Sequence changes at the interface of an antibody Fv and a DUF7673 domain-containing protein

The target is a DUF7673 domain-containing protein from Burkholderiaceae, and the sequence shown may be a single domain of it. The binder is an antibody Fv, a heavy-chain and a light-chain variable domain, with residues numbered sequentially along each chain. Every structure and every verdict on binding here is computed; none is a laboratory measurement.

Target sequence: MELPGLLPKFERDMGALATHRLLANCLERDGQAAASLADFLLSLYDARVAKLDAYILCRCIEAEHFEDVLFVMRWFRFAENGFDIHHVFGYERGTALMRALMQKFRTGYDK

Starting design, heavy chain then light chain: VH: EVQLVQSGAEVKKPGESLKISCKGSGYDVTGYLIGWVRQMPGKGLEWMGFIVFDDGETNYAPSFQGQVTISADKSISTAYLQWSSLKASDTAMYYCARMNTRRPPDGLDSWGQGTLVTVSS VL: DIQMTQSPSSLSASVGDRVTITCRASQSIFGYLAWYQQKPGKAPKLLIYAADKLQSGVPSRFSGSGSGTDFTLTISSLQPEDFATYYCQQAFSTPFTFGQGTKVEIK

The two are predicted to dock like this:
Amino acid sequence: MELPGLLPKFERDMGALATHRLLANCLERDGQAAASLADFLLSLYDARVAKLDAYILCRCIEAEHFEDVLFVMRWFRFAENGFDIHHVFGYERGTALMRALMQKFRTGYDK
Amino acid sequence: EVQLVQSGAEVKKPGESLKISCKGSGYDVTGYLIGWVRQMPGKGLEWMGFIVFDDGETNYAPSFQGQVTISADKSISTAYLQWSSLKASDTAMYYCARMNTRRPPDGLDSWGQGTLVTVSS
Amino acid sequence: DIQMTQSPSSLSASVGDRVTITCRASQSIFGYLAWYQQKPGKAPKLLIYAADKLQSGVPSRFSGSGSGTDFTLTISSLQPEDFATYYCQQAFSTPFTFGQGTKVEIK
């Protein structure tokens, strides 16, 4: 799946840009670091599917990606009611991206 | 109280146009999609498609693509289902229902009362 | 499209019986499944969302379970008001398809 662009109203939103960078990494890379970043994004989308591994995020993730994780957490914490992380791409495209992360990394739900 | 109120029953002839409505109240429509569901006499539920109120995004099930038009007027919290040329096989009950777009779909948690459309020669 | 197959198509049961209805998806939908109840002449009513979460106002005798492709709706002790048709629906990918329905009738 190709990485779609942000909706125009989010192109200068720093949280949306951080989300986009993290998602690009997850789609382009394999391995434990990419899987852990995907678990982070998916845990914000649907906590039943993935759980955050704080140890891996703190000790095994490159500094720039960790800064993006922190930024997204703060940004999402103060987001308006009715807003969710996938909305930065539009409902259908954003939902499809989250489903693609689930299928690629197979995190969480079957436990 | 969340309510979806649909327009009244319609009796039409083949070839006529029709636009039925679904008006929402008691909630912020911009956080939801409205889906349309067909139920032919004595049959099960069929997903037709939806519209997202916030940005007007539409999606159609393949068998309904090009057969109907889904639209909305956000200013009056109303979604529409429209045919340009009805067929007898369009005779059915049509429901609207909402689903939260904020996070993973939680299901169709509020339904309209239904609009019976009868198309006969 | 994801096909949803319910089993059985109909069943007869007595008040007090434990009733089980199954729903199978043609591919994994993880836990994105809802169950609805429909009585004659009325709109469907959401019972269960997210495979196993009970909708507000739904009696606790209703429960859902399953993940992946196989899901179950259970009524622990059937009541007179539970004679209806039940539908599953996947909400994983568009189009959000329904199962064909299961009619629960009095024995």

In the starting model, the heavy chain sits over target Tyr91, which meets Leu33 of the first CDR loop, Phe50 and Val52 of the second, and Thr101 of the third. Beside this patch, heavy-chain Glu57 and Asn59 hydrogen-bond around target Glu92, and heavy-chain Asp54 forms a salt bridge with target Lys9. Heavy-chain Pro104 rests on target Tyr45 and Asp46. The light chain covers the neighbouring surface, where its Phe30, Tyr32 and Phe92 lie against target Arg99, Met102 and Tyr109. Each variant below is compared with the best design so far, called the reference.

The first variant carries two heavy-chain changes, Asp54Ile in the second CDR loop and Met99Lys in the third. Asp54 holds the salt bridge with target Lys9, while Met99 has no steady contact with the target. Were the binder to take on both changes, the predicted result would be an improvement in binding, and both are carried forward. Ile54 now lies against target Gly82 and Phe83, and Lys99 only grazes target Tyr91. A nonpolar side chain probably suits the surface beside Phe83 better than a charged one, though the pair of changes is not separated here.

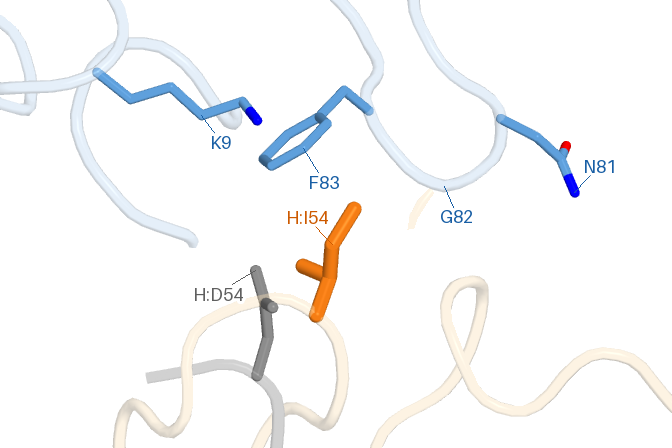
Close-up of the heavy-chain Asp54Ile change, with the old side chain in gray, the new one in orange and target residues Lys9, Asn81, Gly82 and Phe83 in blue. Here and below, any dashes link polar atoms that lie close in one sampled model; the text goes by what most predictions agree on, which may be fewer bonds.

The second variant has heavy-chain Asn100Pro, in the third CDR loop, at a residue that makes no steady contact with the target. Model output for this change indicates improved binding, and Pro100 joins the reference. The proline does not touch the target either. Elsewhere, light-chain Phe92 gains contact with target Gln103, and heavy-chain Thr101 loses a hydrogen bond to target His87. These contacts do not explain the gain; proline's restricted backbone may steady the loop, but that is only an inference.

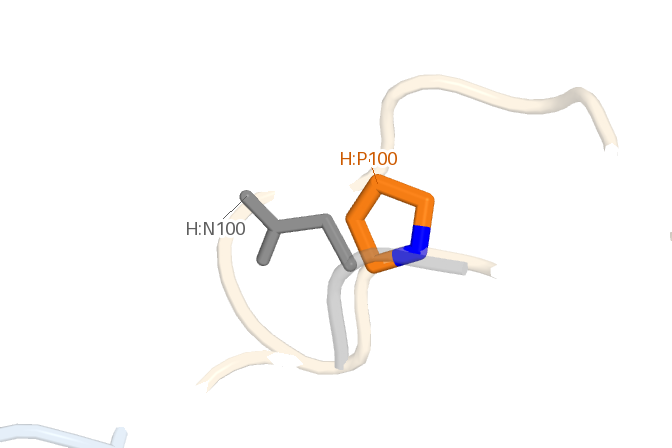
Close-up of the heavy-chain Asn100Pro change, with no target residue close enough to be drawn.

The third variant combines heavy-chain Pro105Glu and Asp106Leu with light-chain Phe92Val. Pro105 comes only marginally near target Arg48, Asp106 forms a salt bridge with that same arginine, and Phe92 lies against target Arg99 and Gln103, with a backbone hydrogen bond to Arg99. The predicted consequence of the three changes for complex formation is a gain, and all are carried forward. Glu105 now packs against Arg48, although it also sits near the like charge of target Asp46. Leu106 has no steady contact, and Val92 keeps only its packing on Arg99. The side chains of heavy-chain Thr101 and Arg102 gain hydrogen bonds to the backbone of target Gly82 and Phe83, and light-chain Gln27 gains one to Arg99. These new bonds may offset the lost salt bridge, but no single change can be given the credit.

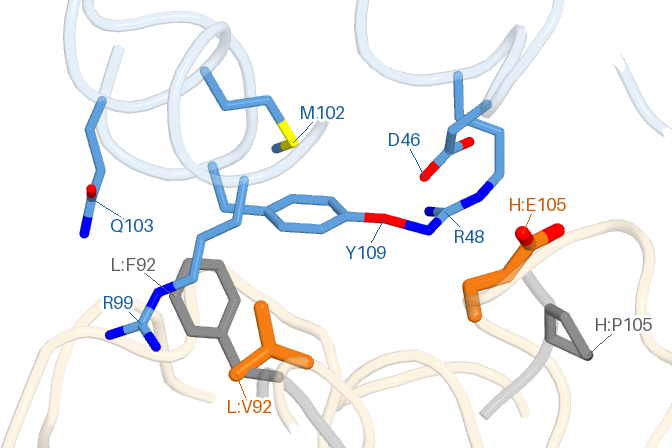
Close-up of the heavy-chain Pro105Glu and light-chain Phe92Val changes, with target residues Asp46, Arg48, Arg99, Met102, Gln103 and Tyr109.

Heavy-chain Ile54Trp returns to the second CDR loop, where Ile54 now packs against target Glu80, Gly82 and Phe83. Predicted binding strength for this variant seems far lower than for the reference, so Ile54 stays. Trp54 lies instead against target Lys9, Phe10 and His87, and the hydrogen bonds from Thr101 and Arg102 to the backbone of Gly82 and Phe83 disappear. Tryptophan is nonpolar enough for the site, so its size is the likelier problem.

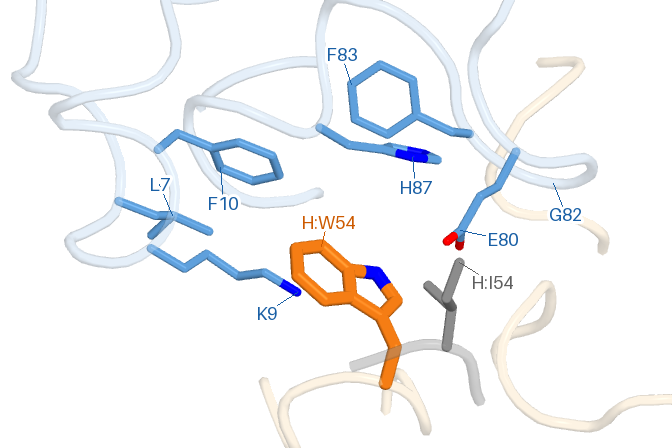
Close-up of the heavy-chain Ile54Trp change, with target residues Leu7, Lys9, Phe10, Glu80, Gly82, Phe83 and His87.

The next variant pairs heavy-chain Pro104Arg with light-chain Gln27Val. Pro104 rests on target Tyr45 and Asp46, and Gln27 hydrogen-bonds to target Arg99. Were the binder to take on these changes, the predicted result would be a large loss of binding, and neither is kept. Arg104 does hydrogen-bond to Tyr45 and reaches target Thr95, but heavy-chain Glu105 leaves Arg48, and Val27 merely skims Arg99. Valine cannot replace glutamine's side-chain hydrogen bond, which may be part of the cost; how much belongs to each change is unknown.

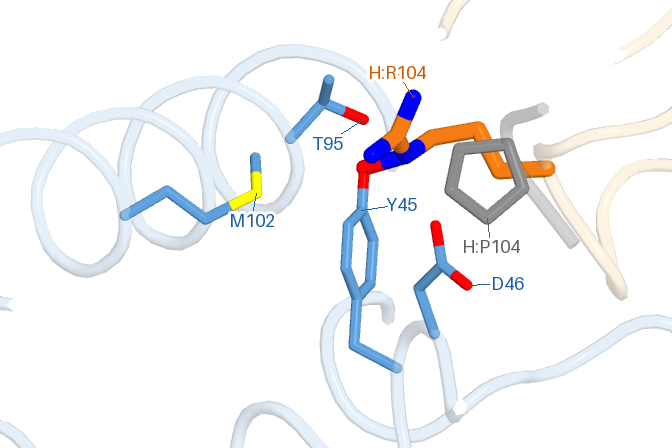
Close-up of the heavy-chain Pro104Arg change, with target residues Tyr45, Asp46, Thr95 and Met102.

Heavy-chain Ile54Asp puts the starting residue back into the present reference, in place of the isoleucine that covers Glu80, Gly82 and Phe83. Model output for this change indicates severely impaired binding, and Ile54 is retained. Asp54 regains its salt bridge with target Lys9. Thr101 and Arg102 lose their side-chain hydrogen bonds to the backbone of Gly82 and Phe83, while Thr101 gains backbone hydrogen bonds to target His86 and His87. The likely lesson is that one salt bridge does not repay the lost nonpolar contact with Phe83.

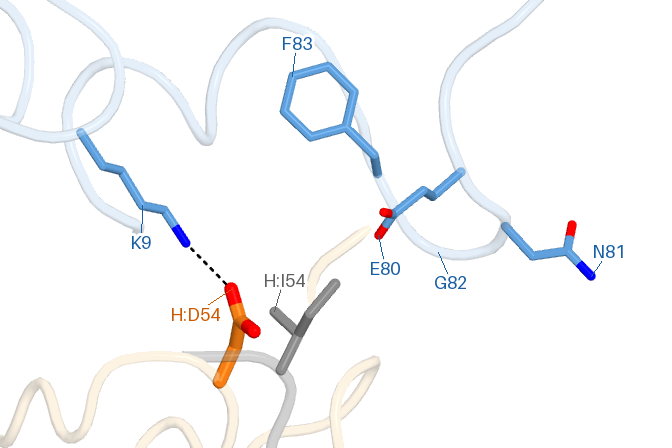
Close-up of the heavy-chain Ile54Asp change, with target residues Lys9, Glu80, Asn81, Gly82 and Phe83.

Three changes follow together: heavy-chain Arg102Asn, light-chain Gln27Gly and light-chain Tyr32Val. Arg102 packs on target Asn81 and Asp84 and hydrogen-bonds to the backbone of Phe83; Gln27 bonds to Arg99; Tyr32 bonds to Asp46 and also packs on it and on Met102. The predicted consequence for complex formation is a heavy loss, and the reference is unchanged. Asn102 makes only slight contact with Asp84, Gly27 has no steady contact, and Val32 touches little beyond the edge of Arg48. Each replacement is smaller and gives up a side-chain hydrogen bond, which plausibly accounts for the result, without showing which loss matters most.

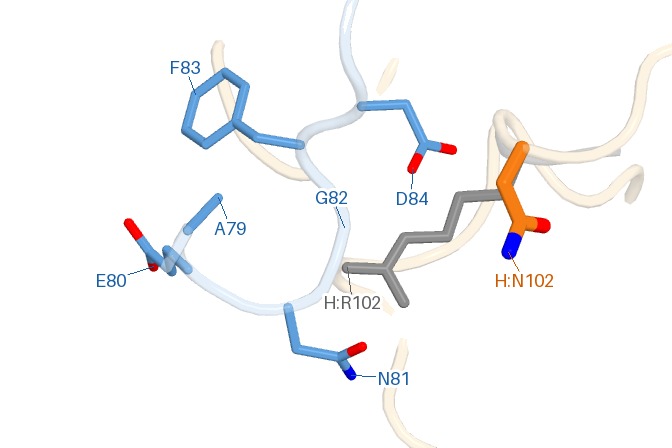
Close-up of the heavy-chain Arg102Asn change, with target residues Ala79, Glu80, Asn81, Gly82, Phe83 and Asp84.

Two light-chain changes, Phe30Tyr and Ala50Glu, are made together. Phe30 packs among target Arg99, Met102, Gln103 and Tyr109, while Ala50 lies at the margin of Arg48. Binding strength for this variant is predicted to be far lower than for the reference, and both changes are dropped. The model does not settle on a reliable placement, so no new contacts can be read. The added hydroxyl on a largely nonpolar contact, or the larger charged residue at position 50, could be at fault, but the two are not separated.

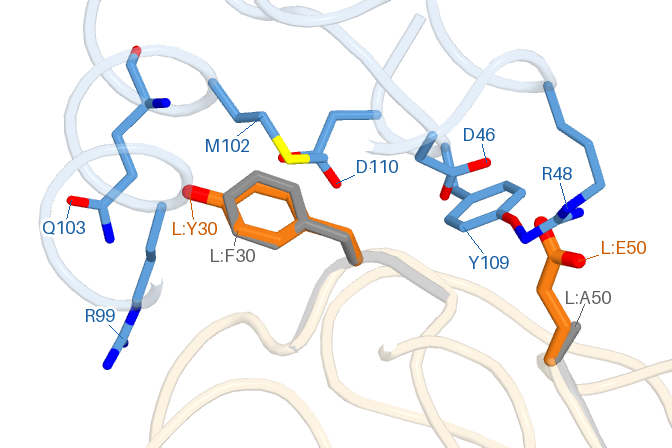
The light-chain Phe30Tyr and Ala50Glu variant laid onto the earlier design's pose, with target residues Asp46, Arg48, Arg99, Met102, Gln103, Tyr109 and Asp110.

Heavy-chain Gly31Lys lies in the first CDR loop, where the glycine just reaches target Gly82. Were the binder to take on this change, the predicted result would be a large loss of binding, and Gly31 remains. Lys31 packs on target Asn81, and Arg102 exchanges its hydrogen bond to the backbone of Phe83 for a salt bridge with Asp84. The contacts do not fully explain so large a drop; a long side chain may simply crowd a place that held none.

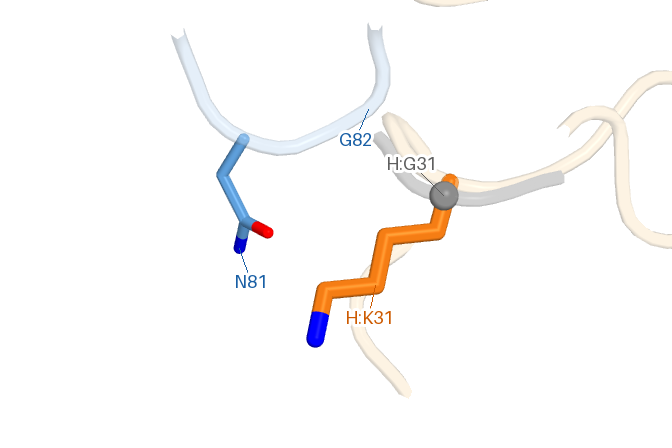
Close-up of the heavy-chain Gly31Lys change, with target residues Asn81 and Gly82.

Heavy-chain Phe50Asp alters a second-loop residue that packs on target Tyr91. Model output for this change indicates severely impaired binding, and Phe50 is kept. No dependable pose emerges for the variant. Aspartate is charged and has no aromatic ring, so it is probably a poor substitute for phenylalanine against Tyr91.

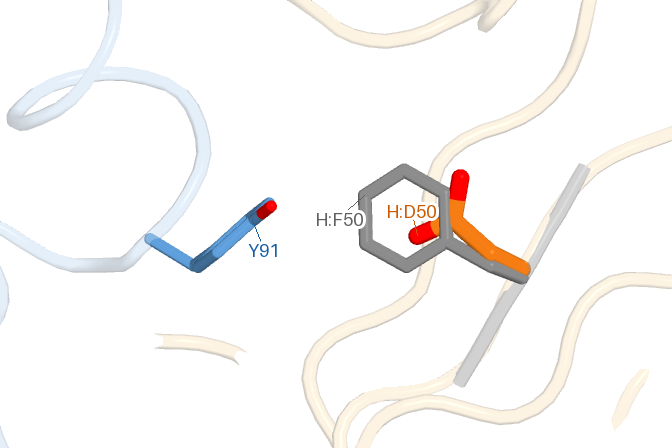
The heavy-chain Phe50Asp variant laid onto the earlier design's pose, with target residue Tyr91.

Heavy-chain Pro104Gly removes the side chain that rests on target Tyr45 and Asp46. The predicted consequence for complex formation is a loss, a plain one, and Pro104 stays. Gly104 has only faint contact with the same two residues, and Glu105 no longer packs on Arg48. Thr101 and Arg102 lose their hydrogen bonds to the backbone of Gly82 and Phe83, though backbone bonds from Thr101 to His86 and His87 appear, as does one from Lys99 to Tyr91. Loss of the proline's nonpolar surface is a likely contributor.

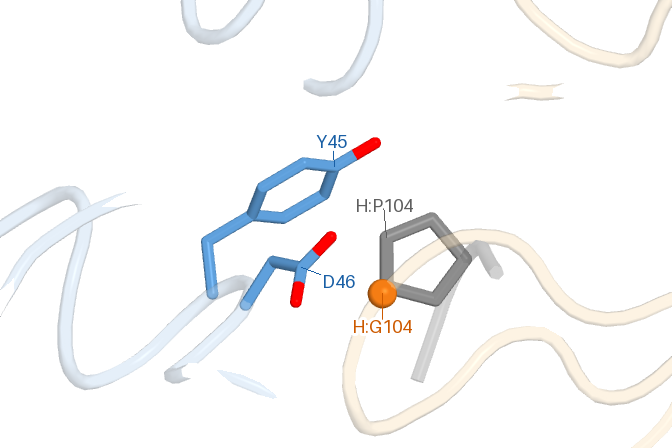
Close-up of the heavy-chain Pro104Gly change, with target residues Tyr45 and Asp46.

Heavy-chain Ile54Asp now appears together with heavy-chain Thr101Ile. Ile54 has its usual place against Glu80, Gly82 and Phe83, and Thr101 hydrogen-bonds to the backbone of Gly82 while packing on Tyr91. Binding strength for the double variant is predicted to be far lower than for the reference, which stands. Asp54 scarcely reaches Lys9, while Ile101 packs on His87 and Tyr91 but cannot make the threonine's side-chain hydrogen bond. Since Ile54Asp alone already gives a large predicted loss, the effect of Thr101Ile cannot be judged.

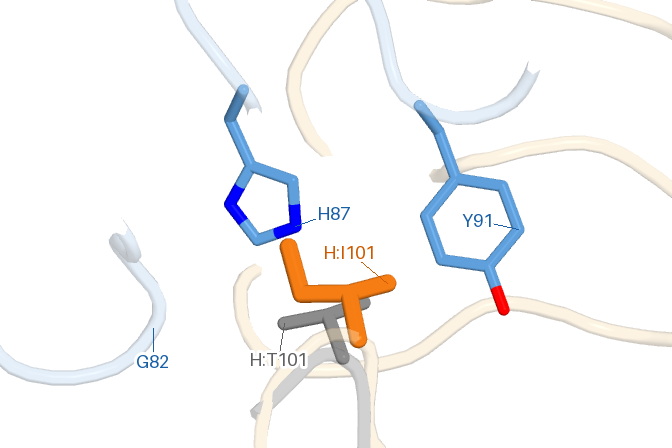
Close-up of the heavy-chain Thr101Ile change, with target residues Gly82, His87 and Tyr91.

Heavy-chain Ile54Val replaces the isoleucine with a slightly smaller nonpolar residue at the same site. Were the binder to take on this change, the predicted result would be essentially no change in binding, and the reference keeps Ile54. Val54 still packs on Glu80 and Phe83, though not on Gly82; heavy-chain Thr30 gains a hydrogen bond to Asn81, and Asp55 packs on Phe83. The similar size and nonpolar character probably explain the tolerance.

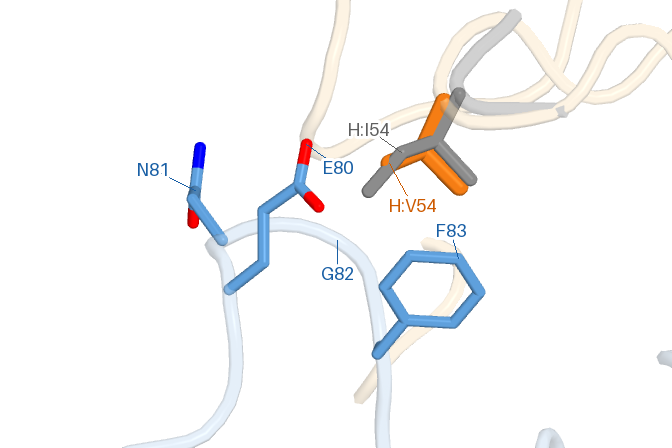
Close-up of the heavy-chain Ile54Val change, with target residues Glu80, Asn81, Gly82 and Phe83.

Light-chain Ser28Arg lies in the first light-chain CDR loop, where the serine has only slight contact with target Arg99. Model output for this change indicates improved binding, and Arg28 enters the reference. Its side chain hydrogen-bonds to the backbone of target Arg106 and Tyr109, and its own backbone bonds to Arg99. Light-chain Asp52 also gains a salt bridge with target Lys111, and Ser67 a hydrogen bond to the backbone of Asp110. The longer, polar side chain probably helps by reaching backbone groups that serine does not.

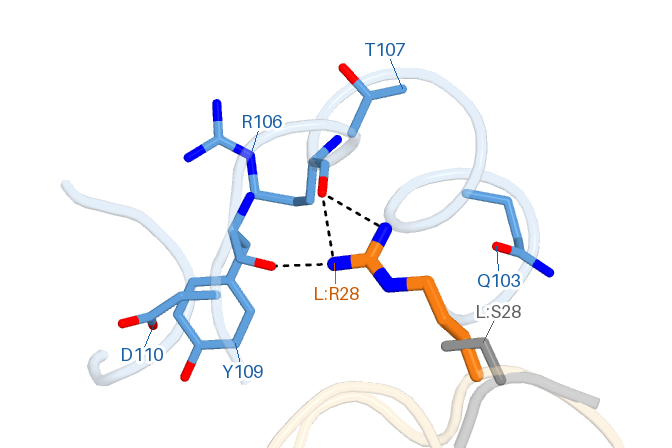
Close-up of the light-chain Ser28Arg change, with target residues Gln103, Arg106, Thr107, Tyr109 and Asp110.

Light-chain Phe30Arg replaces the phenylalanine that packs on target Met102, Gln103 and Tyr109. The predicted consequence for complex formation is a heavy loss, and Phe30 stays. The model offers no trustworthy pose. A charged side chain probably cannot supply the aromatic, nonpolar contact made by phenylalanine.

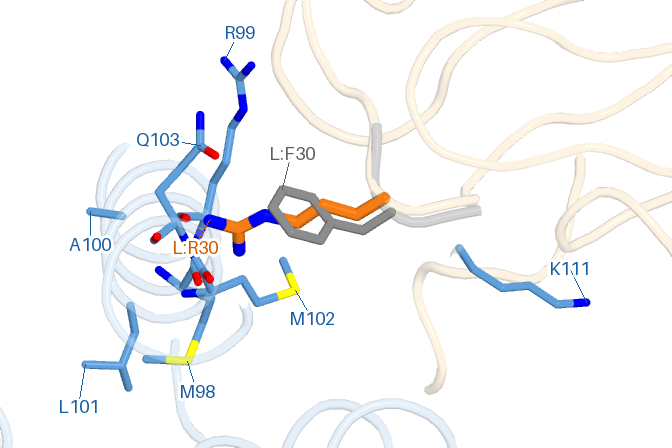
The light-chain Phe30Arg variant laid onto the earlier design's pose, with target residues Met98, Arg99, Ala100, Leu101, Met102, Gln103 and Lys111.

Heavy-chain Val52Ala is combined with heavy-chain Ile54Asp. Val52 packs on target Tyr91, and Ile54 on Glu80, Gly82 and Phe83. Binding strength for this variant is predicted to be far lower than for the reference, and both changes are rejected. Neither new residue is placed with confidence. Ile54Asp is costly by itself in the earlier prediction, so what the smaller alanine adds remains open.

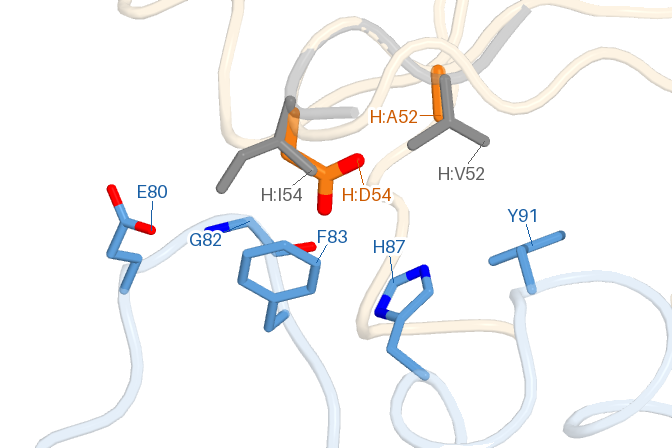
The heavy-chain Ile54Asp and Val52Ala variant laid onto the earlier design's pose, with target residues Glu80, Gly82, Phe83, His87 and Tyr91.

Heavy-chain Glu57Arg reverses a charge. Glu57 packs on target Gly90 and Tyr91 and hydrogen-bonds to the backbone of Tyr91 and Glu92, despite the like charge of the Glu92 side chain nearby. Were the binder to take on this change, the predicted result would be a large loss of binding, and Glu57 remains. No reliable pose is available. Arginine might look better matched to Glu92 by charge, so the glutamate's backbone hydrogen bonds probably matter more than that mismatch.

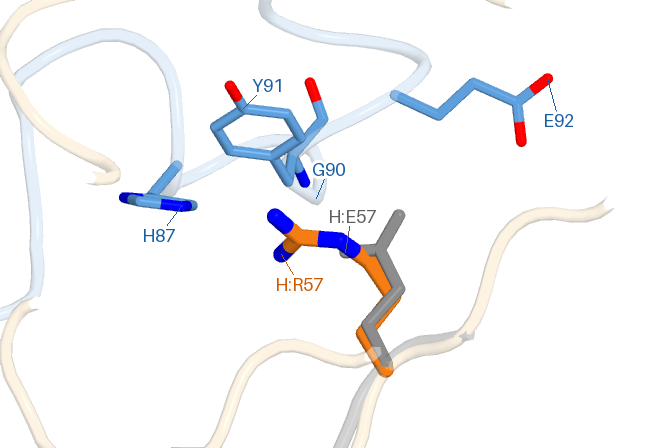
The heavy-chain Glu57Arg variant laid onto the earlier design's pose, with target residues His87, Gly90, Tyr91 and Glu92.

Light-chain Tyr32Thr and Val92Asp are made together. Tyr32 hydrogen-bonds to target Asp46 and packs on it and on Met102; Val92 packs on Arg99. Model output for the pair indicates severely impaired binding, and the reference is unchanged. The pose is again too uncertain to read. Threonine lacks the tyrosine's aromatic ring, which may matter against Met102, but the share of each change is unresolved, even though an aspartate near Arg99 might seem favourable by charge.

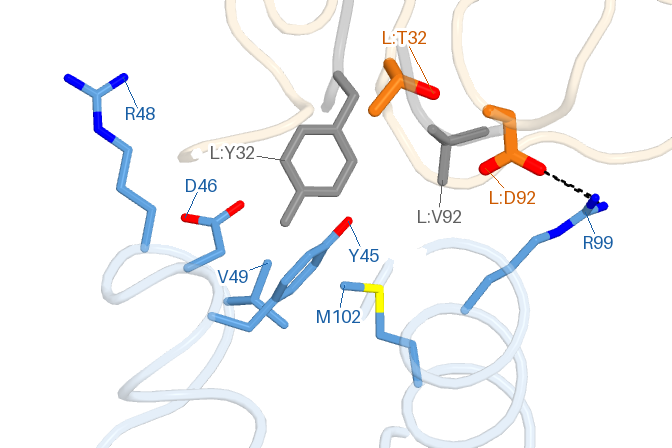
Close-up of the light-chain Tyr32Thr and Val92Asp changes, with target residues Tyr45, Asp46, Arg48, Val49, Arg99 and Met102.

The best design overall is therefore the one completed by light-chain Ser28Arg. It also carries heavy-chain Asp54Ile, Met99Lys, Asn100Pro, Pro105Glu and Asp106Leu, and light-chain Phe92Val. Its predicted binding is far better than that of the starting design, and its modelled interface is confident.

Final design, heavy chain then light chain: VH: EVQLVQSGAEVKKPGESLKISCKGSGYDVTGYLIGWVRQMPGKGLEWMGFIVFIDGETNYAPSFQGQVTISADKSISTAYLQWSSLKASDTAMYYCARKPTRRPELGLDSWGQGTLVTVSS VL: DIQMTQSPSSLSASVGDRVTITCRASQRIFGYLAWYQQKPGKAPKLLIYAADKLQSGVPSRFSGSGSGTDFTLTISSLQPEDFATYYCQQAVSTPFTFGQGTKVEIK

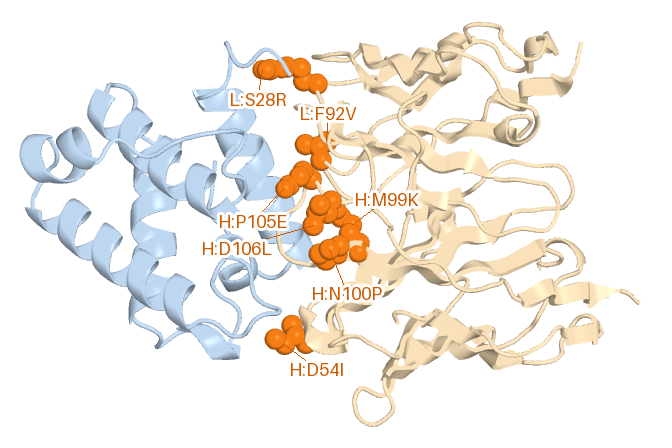
The whole final complex, with the target in pale blue, the binder in pale orange and the side chains that differ from the start as orange spheres.

Taken together, the predictions favor a binder that closes a nonpolar heavy-chain patch over target Tyr91 and Phe83. Position 50 calls for an aromatic residue rather than a charged one. Position 54 accepts a medium-sized nonpolar side chain, isoleucine or valine, but neither aspartate nor bulky tryptophan. Glutamate at position 57 is worth keeping for its hydrogen bonds to the target backbone, and glycine at 31 should not give way to lysine. Proline at 104 is preferred to glycine; arginine there also fares badly, though only alongside another change. Arg102 appears useful for its hydrogen bonds to the backbone around Phe83, but its replacement is never tested alone.

On the light chain, the predictions favor phenylalanine at position 30, against target Met102 and Tyr109, and certainly not arginine; tyrosine is doubtful, having been tried only with a second change. Arginine at 28 suits the exposed backbone near Arg106 and Tyr109. Tyr32 and Gln27 seem worth preserving for their contacts with Asp46 and Arg99, although every variant that replaces them changes something else too. The broader caution is that a plausible charge pairing, with Lys9 or Glu92 for example, is not by itself a reason to give up a well-packed side chain or hydrogen bonds to the target's backbone.